Designing an antibody Fv against the OCT domain of Obg

The target is the OCT domain of the GTPase Obg from Levilactobacillus brevis. The site spans a helical stretch, neighboring strands and nearby loops, and it presents a mixture of hydrophobic, polar and charged side chains.

Target sequence: YNFQPEAEFTLNQDADGTWILGGDKLVKLFKMTDVNHEESLLRFARQMRGMGVDDSLREHGAKNGDLVKIDDFTFEYMA

Starting Fv: VH: QVQLVQSGAEVKKPGASVKVSCKAFGYTSTKYRSHWVRQAPGQGLEWVGWIMLDNGETNYAQKFQGRVTMTRDTSISTAYMELSRLRSDDTAVYYCARTPLFTIYFDIWGQGTMVTVSS VL: DIQMTQSPSSVSASVGDRVTIACRASESVSNVLNWYQQRPGKAPQLLIYAAKKLYSGVPSRFSGSGSGTDFTLTINSLQPEDFATYYCQQRKGMRATFGGGTKLEIK

A model of the two together, with the target as the first chain:
Amino acid sequence: YNFQPEAEFTLNQDADGTWILGGDKLVKLFKMTDVNHEESLLRFARQMRGMGVDDSLREHGAKNGDLVKIDDFTFEYMA
Amino acid sequence: QVQLVQSGAEVKKPGASVKVSCKAFGYTSTKYRSHWVRQAPGQGLEWVGWIMLDNGETNYAQKFQGRVTMTRDTSISTAYMELSRLRSDDTAVYYCARTPLFTIYFDIWGQGTMVTVSS
Amino acid sequence: DIQMTQSPSSVSASVGDRVTIACRASESVSNVLNWYQQRPGKAPQLLIYAAKKLYSGVPSRFSGSGSGTDFTLTINSLQPEDFATYYCQQRKGMRATFGGGTKLEIK
């Protein structure tokens, strides 16, 4: 088993200030999410929080309304 | 299926205020923003602002600062927009629309509320 | 707020035509640009989000392109039900701005 938390996702920021999430585990969870179904989106939000994505964004200085991108999906950060 | 139902048409005199309601059916989460958009007769869409249902945080278009107040009542899944010191160019259809968490678009719109301001 | 300039303001076309509508932002909105269709007397309906992603149930004759400041909505093989007004919308920074609209009339 792999217990390296940072292997679960990556976080970068592009030139426009958009936060870029990557990593095989996080992208796999996202691809299982139906973005047109709110219950599925809320479940994915909980999974990201449990992986430490929200904490990592906060630690890197993300502000409410900053754009976050995962795969080809864009959403807004809310602390 | 989520549905947004707005309050009925209003006729107001200049200088009055109007309060429009937007009630959500088929959805119980408060984790969304309710946006308000208006459209004067024969004109385009104009964003007024939003309110976050769960915490009451608001964000208003610069044009409406000082005249618009948005509130909510989470116990009845309802958002409100109040526009004060009405003038004739506030005559418009006022729509509510939702932006759930993780979306950047308005997928569900209310039916619209006609507000007429005339002397 | 970011200004959105939409052109043309109106267009008249025939069934089967290809129609192109442009939208320009006063500053970069990345790919956070949406297109809506509004039929007379109805609320707007989402067509395209994130510049080029087709919303569920929207016919494939609709397509979007662009990024940054310049965006295009294209309707291939225009149908009678496509007469409506089309709006672009930017959604950067938890705010929104619409373009002025393009009225599409079918001859």
């Amino acid at each position: 088993y792999n217990f390296q938390p940072e292997a679960e996702f990556t976080l970068n920021q592009d030139a426009d200030g958009t936060w870029i999430l990557g990593g095989d585990k996080l992208v796999k969870l996202f691809k299982m999410t139906d973005v047109n179904h709110e219950e599925s989106l809320l479940r994915f939000a909980r999974q990201m929080r449990g992986m430490g994505v929200d904490d990592s964004l906060r630690e890197h200085g993300a502000k409410n309304g900053d754009l976050v991108k995962i795969d080809d999906f864009t959403f807004e950060y809310m602390a | 299926q989520v549905q947004l139902v707005q309050s009925g048409a209003e006729v107001k005199k200049p200088g009055a205020s109007v309060k429009v309601s937007c009630k959500a059916f088929g959805y119980t989460s408060t984790k969304y923003r309710s946006h308000w958009v208006r459209q004067a007769p024969g004109q385009g869409l104009e964003w007024v602002g939003w309110i976050m249902l769960d915490n009451g945080e608001t964000n208003y278009a610069q044009k409406f600062q000082g005249r618009v107040t948005m509130t909510r009542d989470t116990s009845i899944s309802t958002a409100y927009m109040e526009l004060s010191r009405l003038r004739s160019d506030d005559t418009a259809v006022y729509y509510c629309a939702r932006t759930p968490l993780f979306t950047i678009y308005f997928d569900i719109w209310g039916q619209g509320t006609m507000v007429t301001v005339s002397s | 707020d970011i200004q959105m300039t939409q052109s043309p303001s109106s267009v008249s076309a025939s069934v089967g035509d290809r129609v192109t509508i442009a939208c320009r932002a006063s500053e970069s909105v990345s790919n956070v640009l949406n297109w809506y269709q509004q039929r007379p007397g109805k609320a707007p309906q989402l067509l395209i989000y994130a510049a080029k992603k087709l919303y569920s149930g929207v016919p494939s004759r609709f397509s979007g392109s662009g990024s940054g400041t310049d965006f295009t909505l294209t309707i291939n093989s225009l149908q009678p039900e496509d007469f409506a007004t089309y709006y672009c919308q930017q959604r950067k920074g938890m705010r929104a701005t619409f373009g002025g609209g393009t009225k599409l009339e079918i001859k």

All structures and binding outcomes here are predicted by computation, and none is measured. Numbering is sequential along each chain. Antibody residues carry the label VH or VL, and unlabeled residues belong to the target.

In the starting design, VH F102 in CDR-H3 rests against L41, A45, M48, F73 and F75, with VH I104 also touching F75. VL V32 lies against L67, while VL M94 contacts N64, G65, E76 and M78 and makes a backbone hydrogen bond to E76. VH R33 and VL R91 both form salt bridges with E76, VL K53 pairs with D72, and VH Y27 hydrogen bonds to E38. Each variant is made from the best design so far and compared with it.

The first variant combines VH Y27T, VH F102D and VL V32L, and its predicted affinity is lower. No reliable bound structure emerges, so any explanation rests on the old contacts. Aspartate at VH 102 would bring a charge into the hydrophobic patch around L41 and F75, and threonine at VH 27 is probably too short to reach E38 as the tyrosine does.

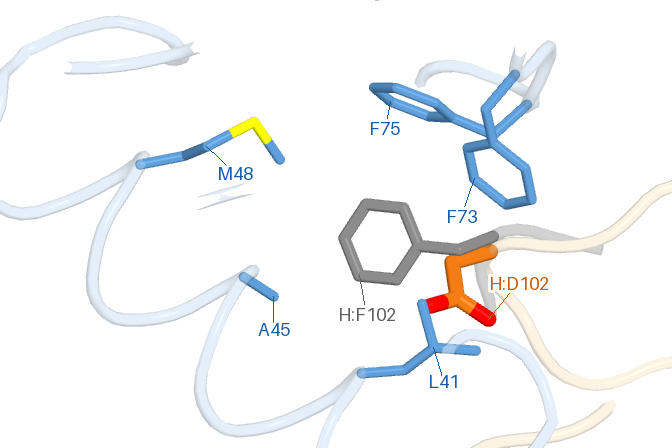
VH F102D laid onto the earlier pose, with the old side chain gray, the new one orange, and target residues L41, A45, M48, F73 and F75 blue. In every panel, a dashed line is a polar contact in that particular model; some don't hold up in repeat predictions, and the text doesn't count them.

Together, VH R33D, VH F102D and VL S28V are expected to reduce affinity. The binding mode is again uncertain. Besides losing the phenylalanine ring, this variant turns a salt bridge partner of E76 into a like charge that could repel it. VL S28 only grazes D16 and has less to lose.

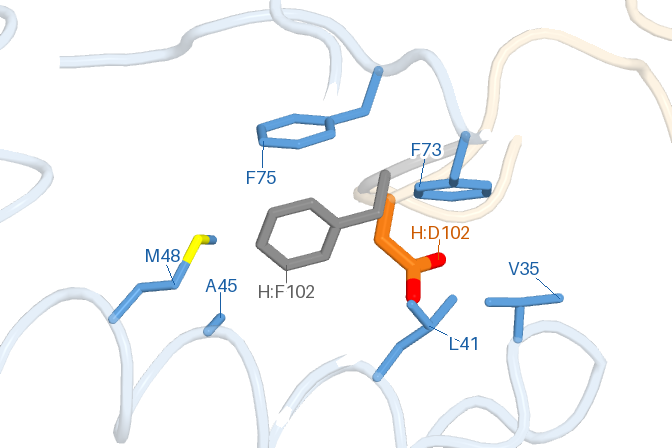
VH F102D overlaid on the earlier pose, near L41, A45, M48, F73 and F75.

VH I104F alone is predicted to be harmless, with about the same affinity. The ring keeps the contact with F75 and extends to T74, and VH M52 now meets M78. However, VL M94 loses its contacts with E76 and M78, including the hydrogen bond. Gains and losses may cancel, and the edit is not carried forward.

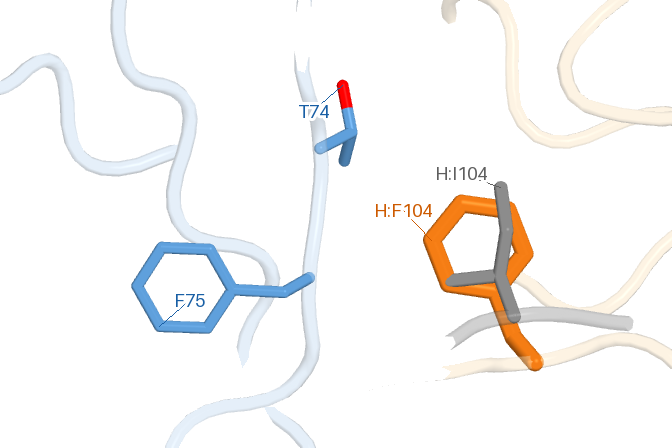
VH I104F beside T74 and F75.

The variant with VL S28T, VL S56I and VL M94D is a poorer predicted binder. It cannot be placed on the target with confidence. The two serines only brush D16 and N36, respectively, so suspicion falls on VL 94, where a short, negative side chain replaces a well-packed methionine next to the acidic E76.

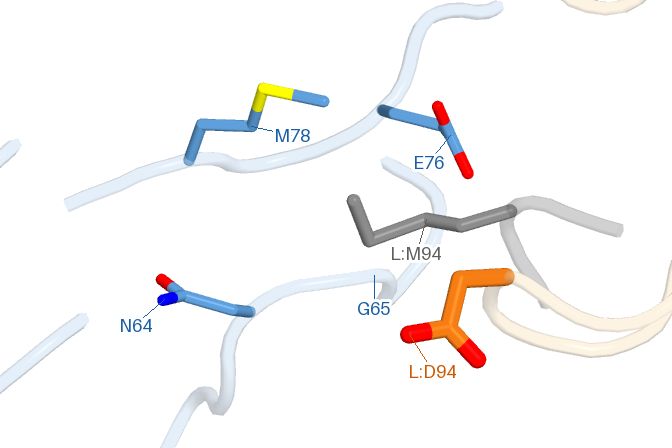
VL M94D with N64, G65, E76 and M78.

Combining VH I104Q, VL R91H and VL M94H is predicted to diminish binding, and leaves the pose unresolved. Glutamine puts a polar group where isoleucine meets F75. Histidine, mostly neutral, is a weak substitute for the arginine that pairs with E76, and it is stiffer and more polar than methionine. Any of these changes could contribute.

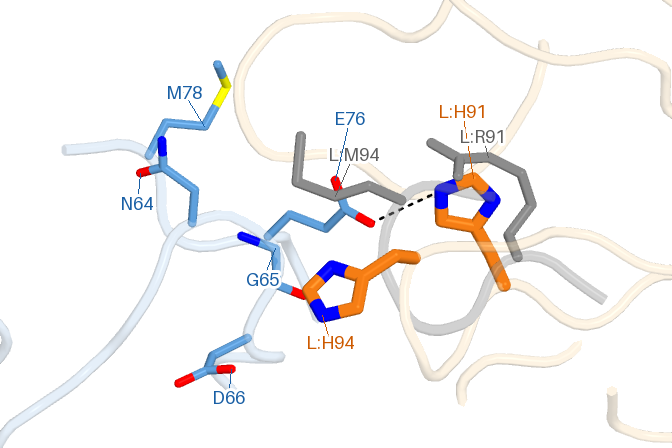
VL M94H and VL R91H near N64, G65, D66, E76 and M78.

With the single edit VH S29F, predicted affinity is lower. The original CDR-H1 serine makes only glancing contact with L42, and the variant has no dependable pose. A bulky ring might crowd the interface or reshape the loop, but the contacts do not explain the loss.

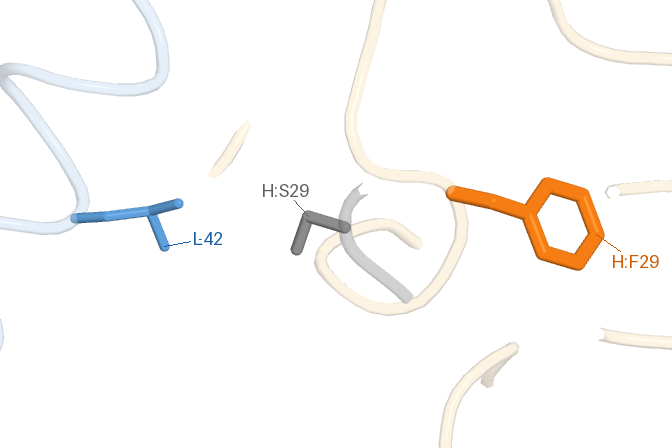
VH S29F laid onto the earlier pose beside L42.

The edits VH K31T, VH F102V and VL K53E are predicted to be harmful as a set. Their new contacts cannot be assigned reliably. Valine offers the hydrophobic patch less surface than phenylalanine, and glutamate at VL 53 would face D72 with the same charge. VH K31 has only a marginal contact with L42 to give up.

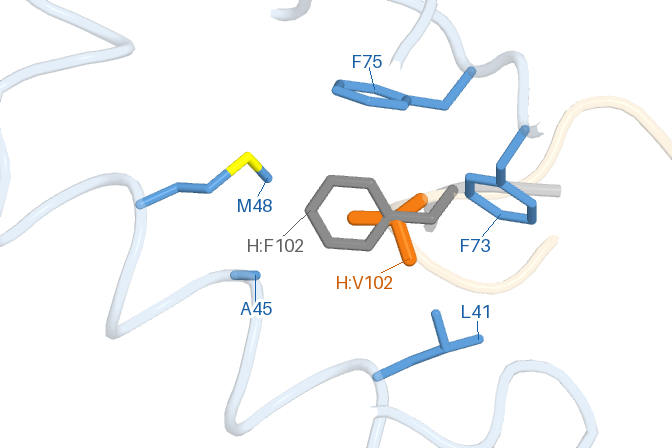
VH F102V with L41, A45, M48, F73 and F75.

VL V32L by itself is expected to reduce affinity. The valine in CDR-L1 sits against L67, whereas the leucine variant yields no convincing complex. Both side chains are hydrophobic, so the likely problem is shape: leucine reaches farther and may not fit the available space.

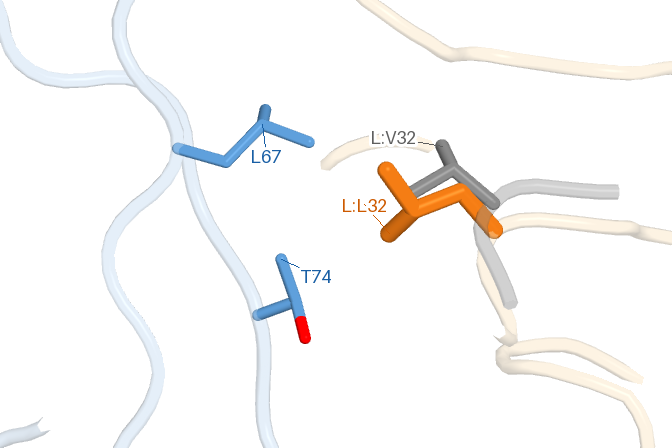
VL V32L beside L67 and T74.

On its own, VH F102V gives a poorer predicted binder. The pose is uncertain, but this time the loss belongs to one position. Valine is short and branches at the beta carbon, next to the backbone, so it probably cannot reach across the patch from L41 in the helix to F75 in the strand.

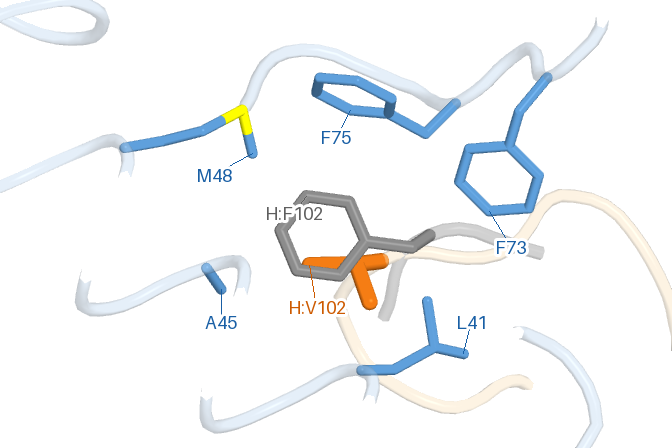
VH F102V facing L41, A45, M48, F73 and F75.

VH F102L is predicted to boost binding. Leucine keeps the contacts with L41, A45, M48 and F75, giving up only F73, and VH M52 gains a contact with M78. An aromatic ring thus seems unnecessary. Leucine reaches farther than valine and may settle into the patch more easily than a flat, rigid ring. This variant becomes the best design so far, and the edit is carried forward.

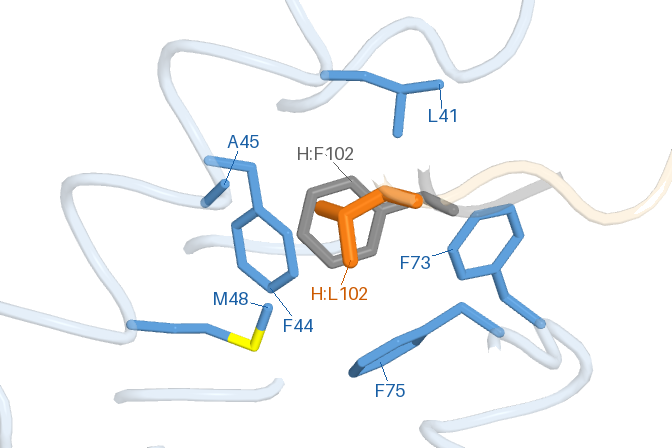
VH F102L among L41, F44, A45, M48, F73 and F75.

When VH L53M, VH P100L and VL R91M are added, predicted affinity is far lower. No trustworthy pose remains. Before the edits, VH L53 has no consistent target contact, VH P100 lies against E38, and VL R91 pairs with E76. Methionine cannot form that salt bridge, which is a plausible cause, though not an isolated one.

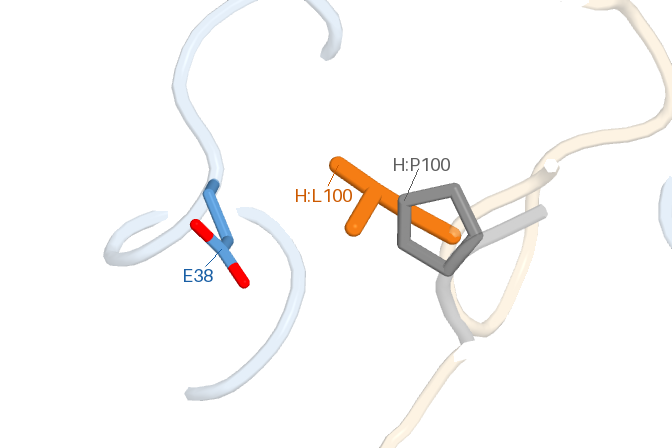
VH P100L beside E38.

VL N31T, VL R91H and VL M94N together are predicted to diminish binding. At VL 31, a hydrogen bond to T74 fades to a faint touch. At VL 91, the salt bridge with E76 becomes a hydrogen bond. Asparagine at VL 94 keeps the backbone hydrogen bond to E76 but packs against G65 alone. Each position thus retains only a reduced version of its former interaction.

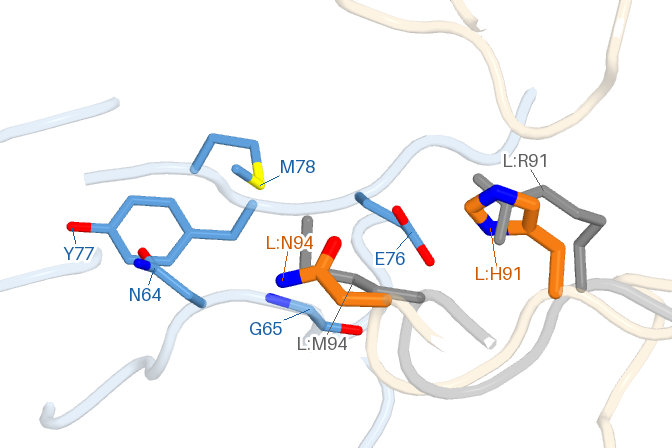
VL M94N and VL R91H with N64, G65, E76, Y77 and M78.

The variant carrying VH N55V, VH P100I and VL N31H is a poorer predicted binder. Isoleucine still meets E38, and histidine keeps the hydrogen bond to T74 while adding packing there. VH 55 loses its light touch on M78, VH R33 gains contact with M78, and VH L101 no longer packs against L42. These modest exchanges do not clearly account for the result.

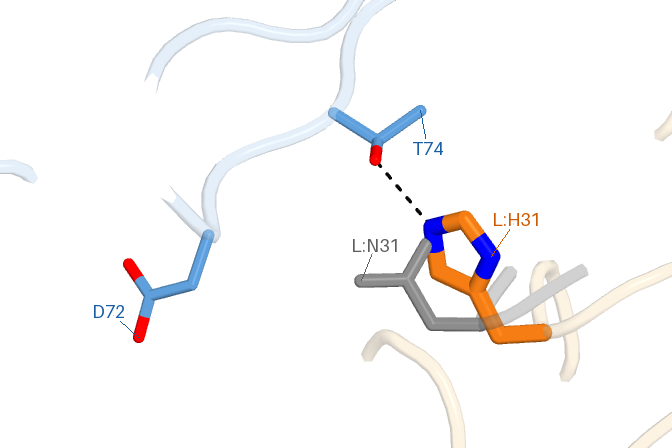
VL N31H near D72 and T74.

The combination of VH P100L, VH I104L and VL M94L is expected to enhance affinity greatly. VH L100 keeps the contact with E38, and VH L104 spreads from F75 onto T74 and E76. VL L94 holds N64, G65 and M78 but gives up its packing and backbone hydrogen bond with E76. Elsewhere, VL S30 gains a hydrogen bond to K69, VL K53 gains one to the backbone of D72, and VL K92 meets L67. VH M52 leaves M78, and a salt bridge from VH R98 to E38 is lost.

The leucines may let VL sit more snugly along the strands, but no single edit can take the credit. VH P100L also appears in an earlier variant with far lower predicted affinity, which shows how little a combined result says about one member. All three edits join VH F102L in the best design so far.

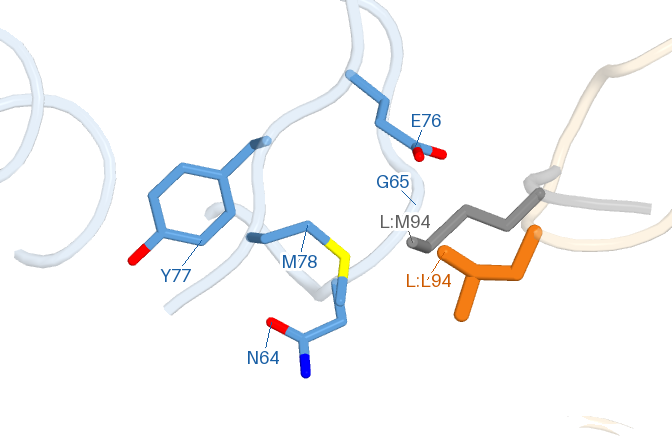
VL M94L with N64, G65, E76, Y77 and M78.

With VH L101F, VH L102Y and VL N31Q, predicted affinity is much lower. The Fv shifts on the target. VH 101 trades light contact with L41 and L42 for packing against M78, and the tyrosine keeps L41 and F75 but loses A45. Glutamine gives up the hydrogen bond to T74 and only skims K69. New contacts form with V35, N36 and L67, but VL V32 leaves L67 and the hydrogen bonds from VL S30 and VL K53 disappear. The larger rings may be pushing the interface out of register.

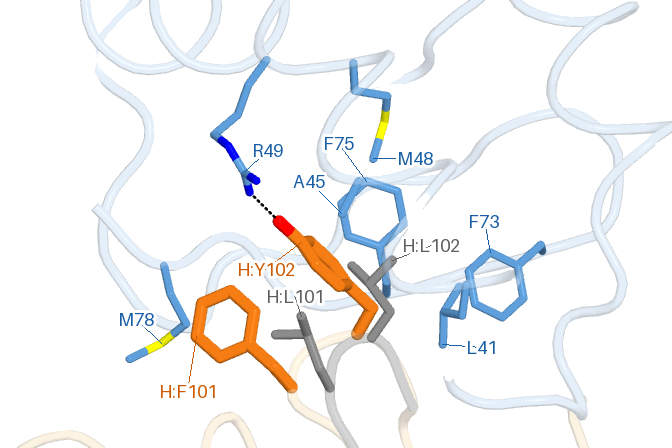
VH L102Y and VH L101F near L41, A45, M48, F73, F75 and M78.

VH L102I is predicted to be very harmful. Isoleucine keeps L41 and F75, loses A45 and forms a backbone-to-backbone hydrogen bond with E76 as the Fv moves. VH L100 gains L41 and VH Y105 bonds to N36, but VH Y27 loses E38 and VL S30 loses K69. Isoleucine matches leucine in size, so shape is the probable cause. Like the valine result, this suggests that beta branching suits the position poorly.

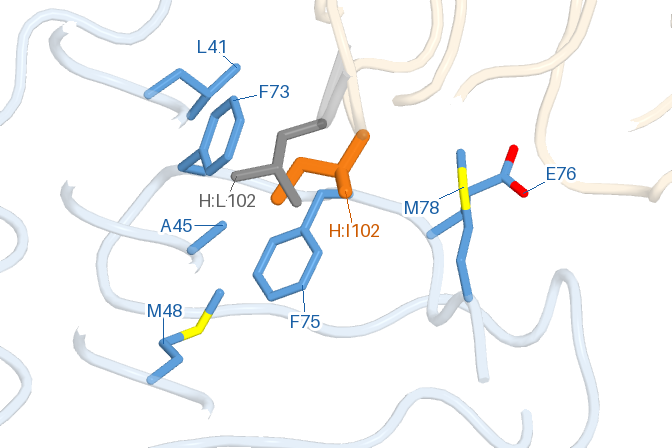
VH L102I with L41, A45, M48, F73, F75 and E76.

The edit VL K53R is expected to reduce affinity sharply. Arginine preserves the salt bridge with D72 but loses the lysine's packing and its hydrogen bond to the D72 backbone. VL N31 bonds to that backbone instead, and VL Y49 bonds to N36. Meanwhile VL V32 moves from L67 to T74, VL S30 loses K69, and VH L104 loses E76. Charge alone appears insufficient, perhaps because the broad guanidinium group cannot sit where the compact amine does.

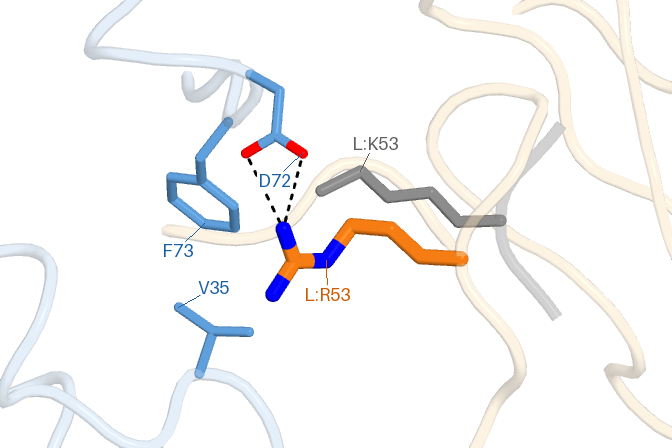
VL K53R beside V35, D72 and F73.

VL L94Q makes a poorer predicted binder. Glutamine forms a hydrogen bond to E76 but abandons the packing against N64, G65 and M78. Although VL V32 gains T74, the hydrogen bonds from VL S30 and VL K53 are lost, as is the contact of VH L104 with E76. The new polar bond apparently does not repay the lost packing.

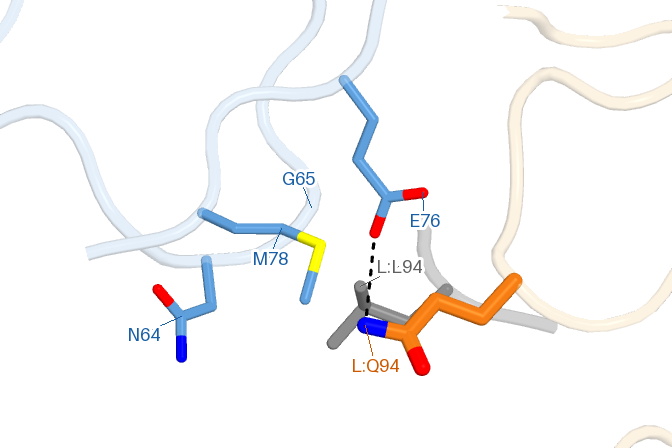
VL L94Q with N64, G65, E76 and M78.

The best design overall carries VH P100L, VH F102L, VH I104L and VL M94L. Its predicted affinity is far higher than that of the starting design, and its interface is modelled with moderate confidence.

Final Fv: VH: QVQLVQSGAEVKKPGASVKVSCKAFGYTSTKYRSHWVRQAPGQGLEWVGWIMLDNGETNYAQKFQGRVTMTRDTSISTAYMELSRLRSDDTAVYYCARTLLLTLYFDIWGQGTMVTVSS VL: DIQMTQSPSSVSASVGDRVTIACRASESVSNVLNWYQQRPGKAPQLLIYAAKKLYSGVPSRFSGSGSGTDFTLTINSLQPEDFATYYCQQRKGLRATFGGGTKLEIK

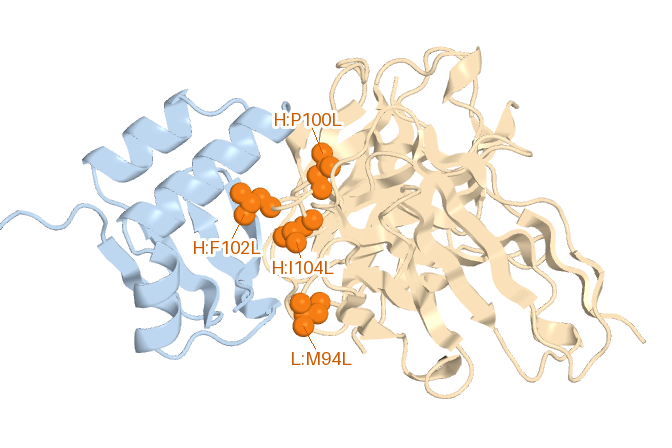
The final complex, with the target pale blue, the binder pale orange, and side chains that differ from the start as orange spheres.

For this target, the predictions favor a carefully shaped hydrophobic center. Leucine is the preferred residue among those tried at VH 102, facing L41, A45 and F75. Nonpolar side chains also suit VH 104, over F75, and VL 94, against N64, G65 and M78. Leucines at these two positions and at VH 100 are favored as a group, while valine is preferred to leucine at VL 32, beside L67.

Around that center, the favored design answers the target's acids with VH R33 and VL R91 at E76, VH Y27 at E38, and lysine specifically at VL 53 for D72. The small polar residues VL S28, VL S30 and VL N31 hydrogen bond to D16, K69 and T74. The predictions argue against beta branching at VH 102, glutamine at VL 94, phenylalanine at VH 29 and arginine at VL 53. On the weaker evidence of combined edits, they also discourage removing the positive charges near E76 or placing acidic side chains against the hydrophobic patch or the target's own acids.